Changing a minibinder against SdhE

The target is the FAD assembly factor SdhE from Kiloniellaceae.

Target sequence: MTEMTEREKRLKKLNFRADHRGIRELDILVGGFAKQYLEKLSDLELDQFEALMHVPDQQFYAILRRERDIPEQLDCPLLRQMIDYAIQQKTDLR

Starting binder sequence: SLEARIDRLIDELTDHLVDMQDKLSQGDAAAIEKLIREFERVKNEYLRASNGKNSRLLKAAMERFRQLMRERRKLIQ

Here is the predicted structure of the unmutated complex.
Amino acid sequence: MTEMTEREKRLKKLNFRADHRGIRELDILVGGFAKQYLEKLSDLELDQFEALMHVPDQQFYAILRRERDIPEQLDCPLLRQMIDYAIQQKTDLR
Amino acid sequence: SLEARIDRLIDELTDHLVDMQDKLSQGDAAAIEKLIREFERVKNEYLRASNGKNSRLLKAAMERFRQLMRERRKLIQ
């Protein structure tokens, strides 16, 4: 079997970080987003996702639920996509 | 800050887990996964204690952090 590329290693690390948050609800939302979308992201979008993995869990969860405004320094197209995903998951979970 | 230090530690542990996965036993890999989750929890506890200005909880978070650093040293030789 061929060895993993640097991109494949990066994706595996980011999926792992997305799945290993400090609260269960965030594991589900961020891990689910990563499982579905991470392979499709550009390198720039992966940079944005990686930065978001360092946001404290309670703040991140509140932003995803629209209980906090997006701080200017975190505002990026990827975060807005994740918010849309979180809202869609709430309406699609039956 | 401790928050930033913990983020770097989690990144390093994740790198180690992925880069060494073929060479790590299942037990060692599971221990590293658990340690990553524990560091994430301590980060959140520290921030809550710091934001709430609760010195007792802050001290407890710092003690837990030091315990996790000892566990890390045993796993990452």

All structures and outcomes here come from prediction, and none has been measured.

Q: Binder Lys43, in helix 2, only grazes target His54, Val55 and Pro56. What does changing lysine 43 to tryptophan do?

A: The variant comes out behind in the prediction. The tryptophan merely brushes target Arg17 and Pro56, while binder Asn44 loses its packing against target Asp57. Binder Asp7 gains a hydrogen bond to target His54, but the large ring seems to disturb its neighbor without finding a surface of its own.

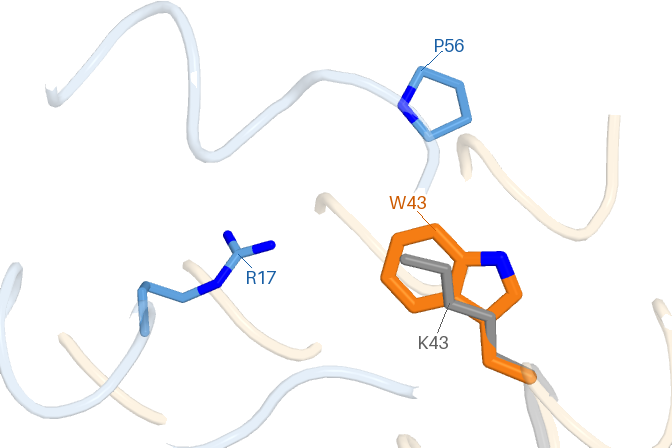
Binder lysine 43 to tryptophan near target Arg17 and Pro56, with the old binder laid onto the new pose, the old side chain gray, the new one orange and target residues blue. Only one of the repeated predictions is pictured each time, with dashes for its possible hydrogen bonds; a bond that most other predictions lack is treated as absent in the text.

Q: Binder Arg64, in helix 3, has no lasting contact with the target. How does arginine 64 to tryptophan fare?

A: It comes out ahead in the prediction and becomes the parent sequence. The tryptophan makes no lasting target contact either, so the interface does not explain the gain.

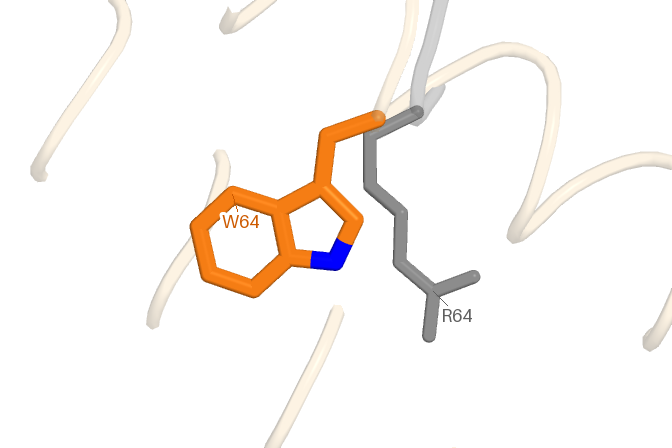
Binder arginine 64 to tryptophan, with no target residue near enough to draw.

Q: Binder Leu17, in helix 1, rests against target Phe16. What follows from leucine 17 to tryptophan?

A: The prediction puts this variant far behind. The tryptophan lies against target Lys12 and Phe16, but the binder shifts. Helix 1 picks up contacts with target Met4, Lys9 and His54, while binder Gln21 loses its hydrogen bond to target Lys12, and binder Arg37 loses packing with target His20 and a salt bridge to target Asp27. The ring is probably too bulky for this arrangement.

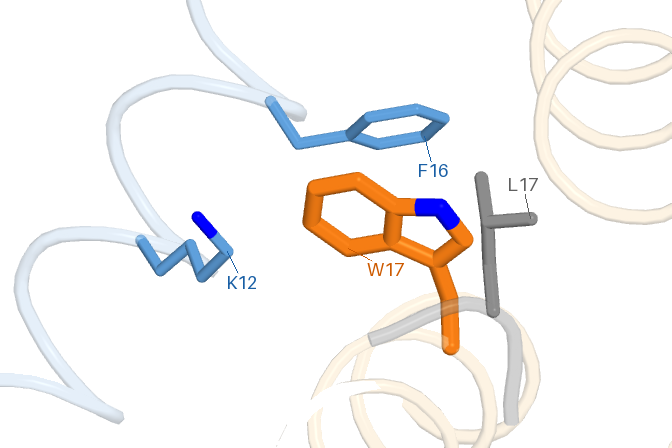
Binder leucine 17 to tryptophan, beside target Lys12 and Phe16.

Q: Binder Asn44, in helix 2, sits against target Asp57 and hydrogen-bonds to it. What about asparagine 44 to tyrosine?

A: This one falls behind the parent sequence. The tyrosine reaches target Ile23 and Gln58 instead. Binder Glu40 now touches target His20 but loses its salt bridge to target Arg21, and binder Lys43 loses a hydrogen bond to the backbone of target His54. The new packing apparently cannot repay the lost polar contacts.

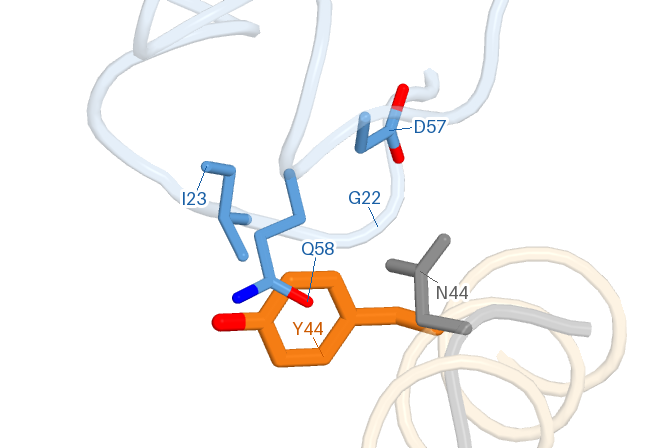
Binder asparagine 44 to tyrosine, with target Gly22, Ile23, Asp57 and Gln58.

Q: Binder Leu57, early in helix 3, does not steadily touch the target. Where does leucine 57 to proline land?

A: It lands ahead in the prediction and is carried forward alongside Trp64. The proline also stays off the target. Binder Asp7 loses a salt bridge to target Arg17, and binder Lys43 no longer sits near that same positive residue. Relief of this repulsion may help, as may proline's rigidity near the start of a helix, but the contacts give no clear answer.

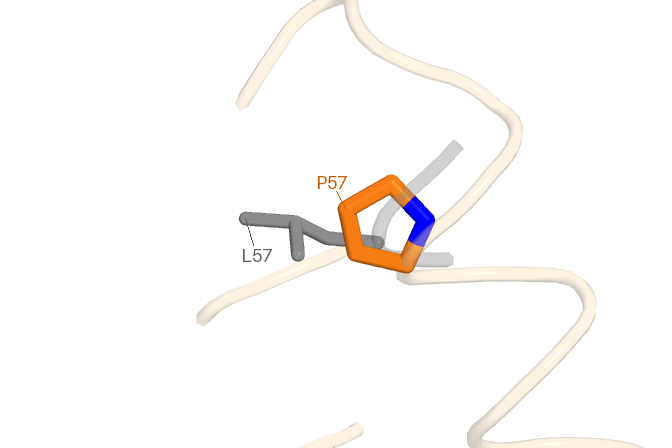
Binder leucine 57 to proline, with no target residue within drawing range.

Q: Binder Glu3, in helix 1, lightly brushes target Pro56. What is the effect of glutamate 3 to aspartate?

A: The variant comes out about level, so the parent sequence stays. The shorter acid has no lasting target contact. Binder Asp7 regains its salt bridge to target Arg17, binder Lys43 comes near that arginine again, and binder Arg37 loses a hydrogen bond to the backbone of target Arg21. These small shifts may offset each other.

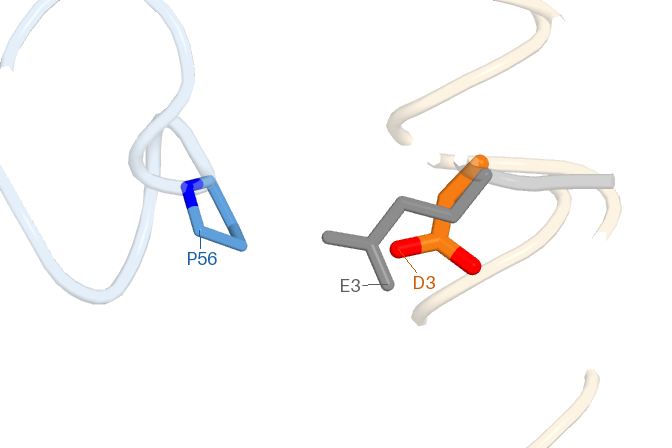
Binder glutamate 3 to aspartate, near target Pro56.

Q: Binder Glu33, in helix 2, lies against target Phe16 and His20 and hydrogen-bonds to the histidine. How does glutamate 33 to glutamine compare?

A: The prediction hardly separates it from the parent sequence. The neutral glutamine keeps the packing with target Phe16 and lets go of His20, which suggests that neither the charge nor the hydrogen bond is essential here.

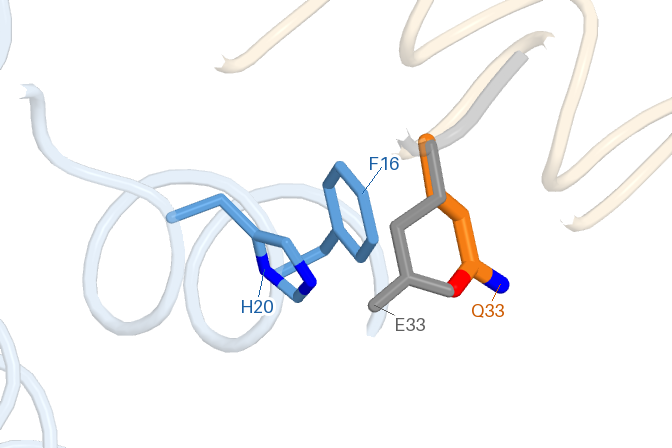
Binder glutamate 33 to glutamine, with target Phe16 and His20.

Q: Starting again from binder Glu33, with its contacts to target Phe16 and His20, what does glutamate 33 to histidine give?

A: It gives a variant that trails in the prediction. The histidine preserves the packing and the hydrogen bond, and binder Asp7 and Lys43 again approach target Arg17. The contacts do not explain the loss, since glutamine gives up more of them at no evident cost.

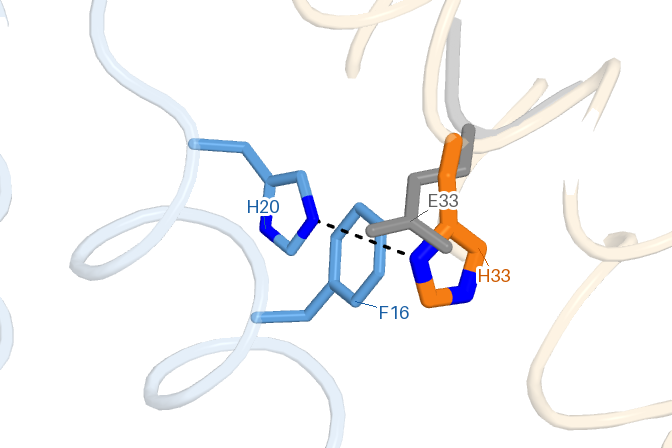
Binder glutamate 33 to histidine, with target Phe16 and His20.

Q: Binder Glu40, in helix 2, forms salt bridges with target Arg17 and Arg21 and packs against the latter, though it also lies near the negative target Asp57. What happens with glutamate 40 to arginine?

A: The change comes out behind. The arginine packs against target Arg21 and Asp57, but the salt bridges are gone and its positive charge sits close to that of Arg21. Binder Ile10 also loses touch with target Arg17. Trading attraction for repulsion is the likely cost.

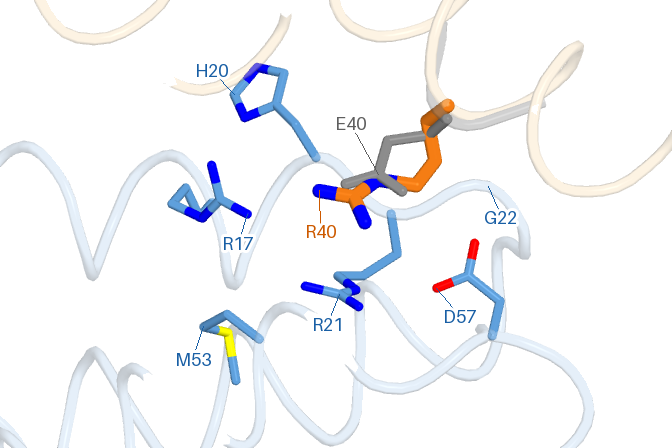
Binder glutamate 40 to arginine, among target Arg17, His20, Arg21, Gly22, Met53 and Asp57.

Q: Binder Gln21, in helix 1, hydrogen-bonds to target Lys12. How does glutamine 21 to leucine turn out?

A: This variant comes out far ahead in the prediction and becomes the parent sequence, now carrying Leu21, Pro57 and Trp64. The leucine settles against target Met4 and Lys12, whose long hydrocarbon stem suits a nonpolar neighbor, and the binder moves. Binder Asp7 gains a salt bridge to target Arg17 and takes over from binder Asp11 in hydrogen-bonding to target His54, while Asp11 gains a salt bridge to target Lys13. Binder Ile10 parts from target Arg17, and binder Leu17 from target Phe16.

In this pose, helix 3 takes the place of helix 2 as the partner of helix 1 at the interface, and binder Trp64 lies against target Phe16. The gain probably comes from the whole rearrangement, which replacing the polar glutamine seems to permit, more than from the leucine's own contacts.

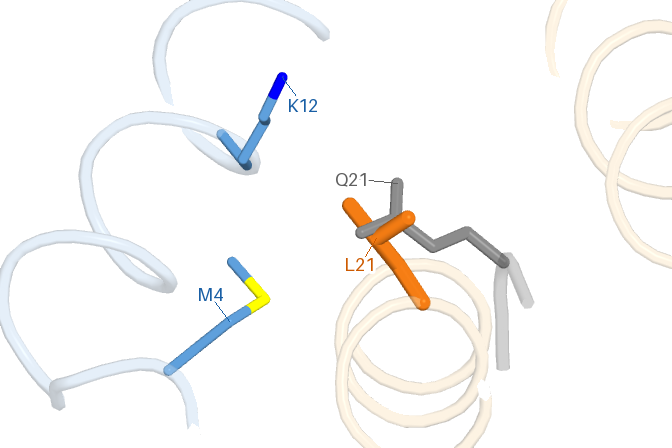
Binder glutamine 21 to leucine, beside target Met4 and Lys12.

Q: Binder Lys53, in a loop, has no regular target partner. Does lysine 53 to glutamate make a difference?

A: The prediction shows little difference, and the change is not kept. The glutamate has no partner either, so the reversed charge probably goes unfelt by the target.

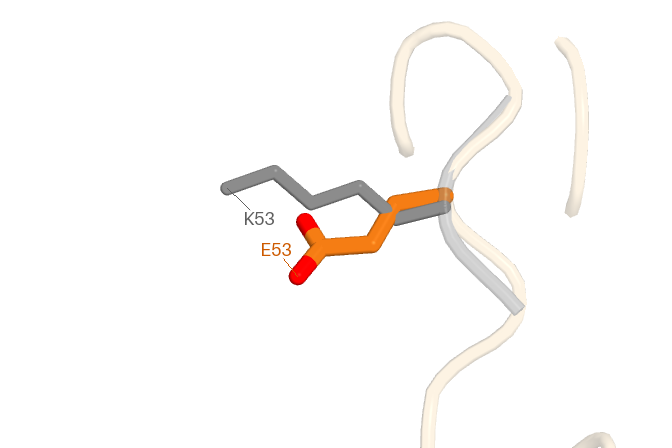
Binder lysine 53 to glutamate, with no target residue close enough to show.

Q: Binder Ala60, in helix 3, sits against target Phe16 and His20. What comes of alanine 60 to leucine?

A: The variant drops far behind the parent sequence. The leucine keeps contact with target His20 but loses Phe16, although binder Ile10 regains target Arg17. Alanine's single methyl group probably lets the helix lie close to the target's rings, where a leucine would prop it away.

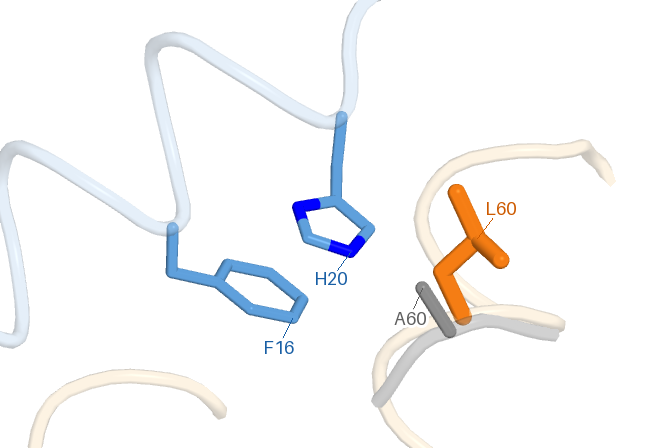
Binder alanine 60 to leucine, with target Phe16 and His20.

Q: The next binder residue in helix 3, Ala61, just skims target Phe16. How does alanine 61 to valine do?

A: It finishes roughly even with the parent sequence, which stands. The valine packs against target Phe16, binder Ile10 and Thr14 gain contact with target Arg17, and binder Asp11 with target His54. There seems to be room for a larger side chain here, but added contacts bring no clear predicted benefit.

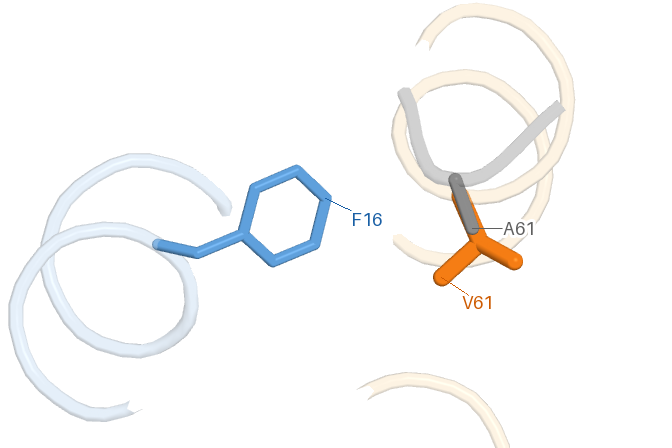
Binder alanine 61 to valine, next to target Phe16.

Q: Binder Leu24, in helix 1, makes no persistent target contact. What does leucine 24 to isoleucine do?

A: It leaves the prediction about where it was. The isoleucine also stays clear of the target, and its similar size and nonpolar character probably disturb little.

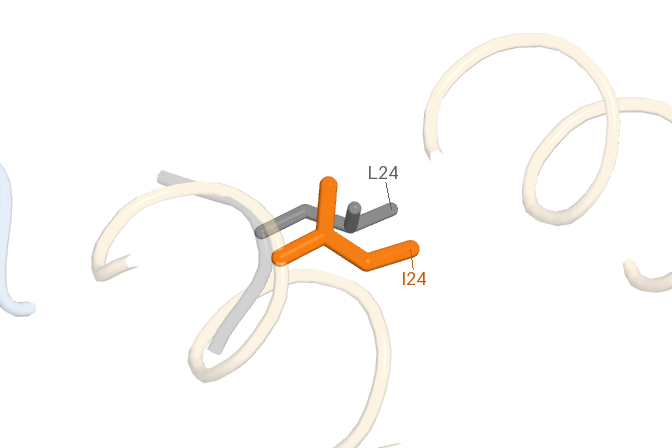
Binder leucine 24 to isoleucine, with no target residue near enough to appear.

Q: Binder Asp19, in helix 1, has only glancing contact with target Lys9. What about aspartate 19 to asparagine?

A: Variant and parent sequence come out about even. The asparagine grazes target Lys9 in the same way, so the acid's charge apparently contributes little in this pose.

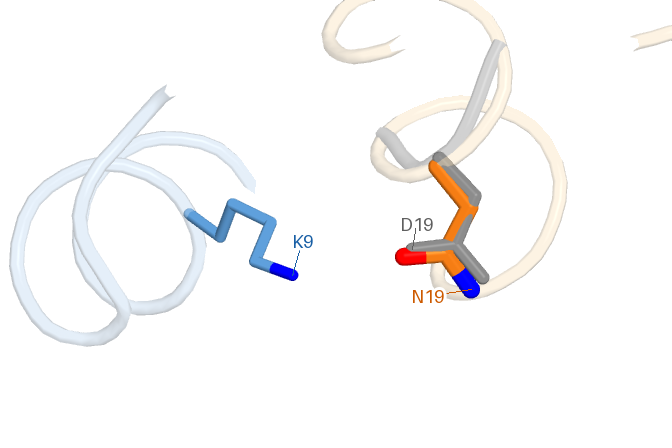
Binder aspartate 19 to asparagine, near target Lys9.

Q: Binder Leu21, in helix 1, rests against target Met4 and Lys12. Where does leucine 21 to alanine come out?

A: It comes out about level in the prediction, and Leu21 is retained. The alanine only brushes target Lys12, while binder Trp64 now packs against that lysine. The tryptophan may compensate, or the earlier gain may owe more to removing glutamine than to adding leucine's bulk.

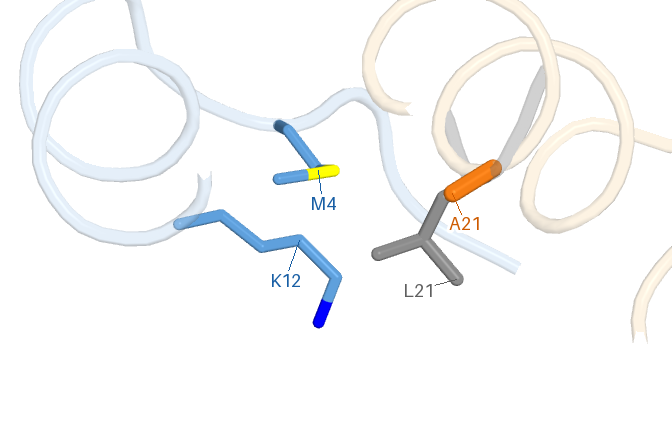
Binder leucine 21 to alanine, with target Met4 and Lys12.

Q: Binder Arg5, in helix 1, forms no stable contact with the target. How does arginine 5 to glutamate compare?

A: Neither sequence has a clear predicted lead. The glutamate finds no target partner, so extra negative charge here probably does little to attract the target's lysines and arginines.

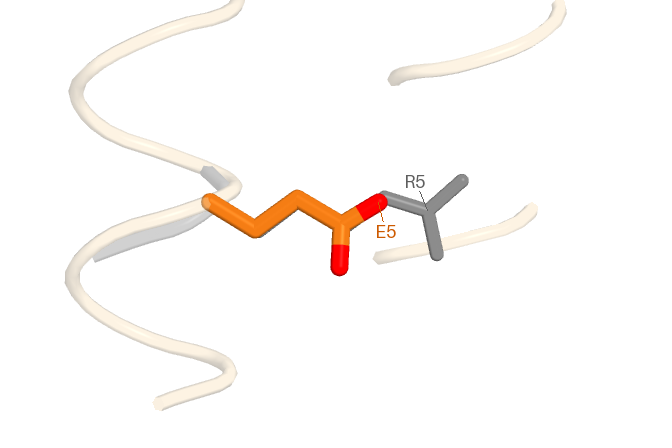
Binder arginine 5 to glutamate, with no target residue in drawing range.

Q: Binder Val18, in helix 1, nestles against target Lys9, Lys12 and Lys13. What results from valine 18 to alanine?

A: The prediction places it behind the parent sequence. The alanine only skims target Lys9, and binder Thr14 loses its packing with target Lys13, though binder Ile10 gains target Arg17. Valine's branched side chain likely fills a space between the lysine stems that alanine leaves open.

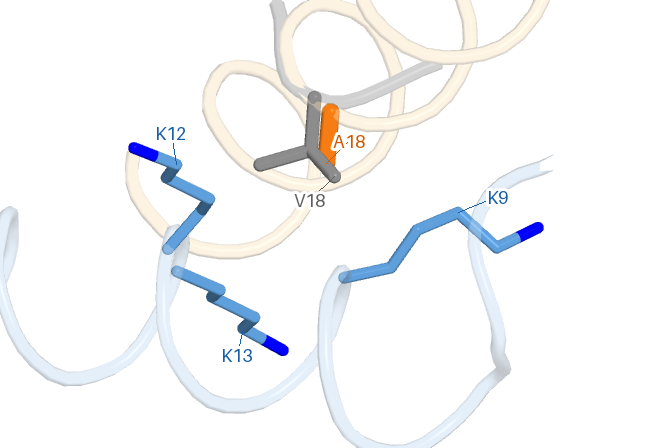
Binder valine 18 to alanine, among target Lys9, Lys12 and Lys13.

Q: Binder Glu3, in helix 1, still only grazes target Pro56. What is the outcome of glutamate 3 to alanine?

A: The two come out much the same, and the parent sequence stays. The alanine has no lasting target contact. Together with the aspartate variant, this suggests that the position matters little to the interface.

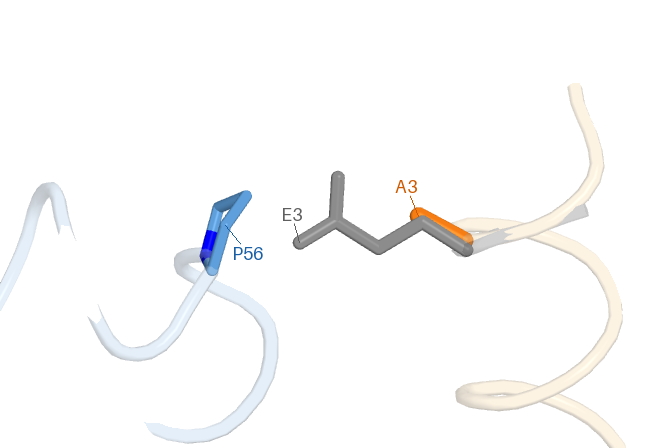
Binder glutamate 3 to alanine, near target Pro56.

The best design overall carries arginine 64 to tryptophan, leucine 57 to proline and glutamine 21 to leucine. It comes out far ahead of the starting binder in the prediction, and its interface is modelled with confidence.

Final binder sequence: SLEARIDRLIDELTDHLVDMLDKLSQGDAAAIEKLIREFERVKNEYLRASNGKNSRPLKAAMEWFRQLMRERRKLIQ

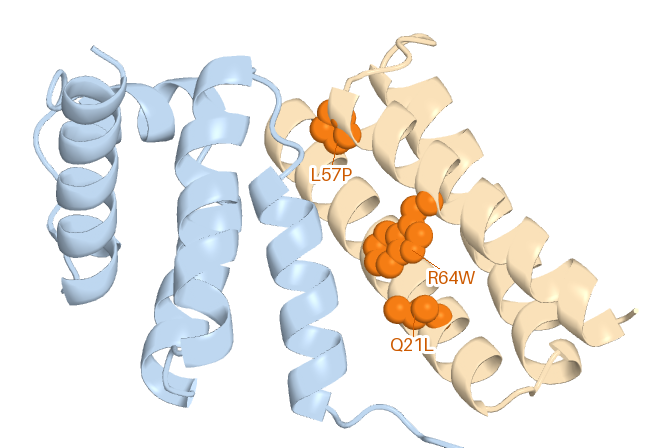
The whole final complex, with the target pale blue, the binder pale orange and the side chains that differ from the start as orange spheres.

Against this target, the predictions favor a binder whose helix 1 pairs acids with the target's positive charges and sets nonpolar groups against their stems. Binder Asp7 and Asp11 meet target Arg17, Asp11 and Asp15 meet target Lys13, and Asp22 meets target Lys9, while Asp7 also hydrogen-bonds to target His54. These roles come from the modelled structure, as none of those acids is varied. Binder Thr14 lies against target Lys13 and Phe16. Binder position 18 does better with valine than alanine among the target's lysines, and position 21 does well with leucine or alanine in place of glutamine.

On binder helix 3, the predictions favor a small residue at position 60, facing target Phe16 and His20. Binder Trp64 also covers target Phe16, and binder Arg56 forms a salt bridge to target Asp27. Binder Pro57 is favored too, for no clear reason at the interface.

The predictions argue against enlarging binder Ala60 to leucine or trimming Val18 to alanine. In the earlier pose, they also disfavor large rings at binder positions 17, 43 and 44, histidine at 33, and a positive charge at 40 beside the target's arginines. The changes tried at binder positions 3, 5, 19, 24, 53 and 61 offer little either way.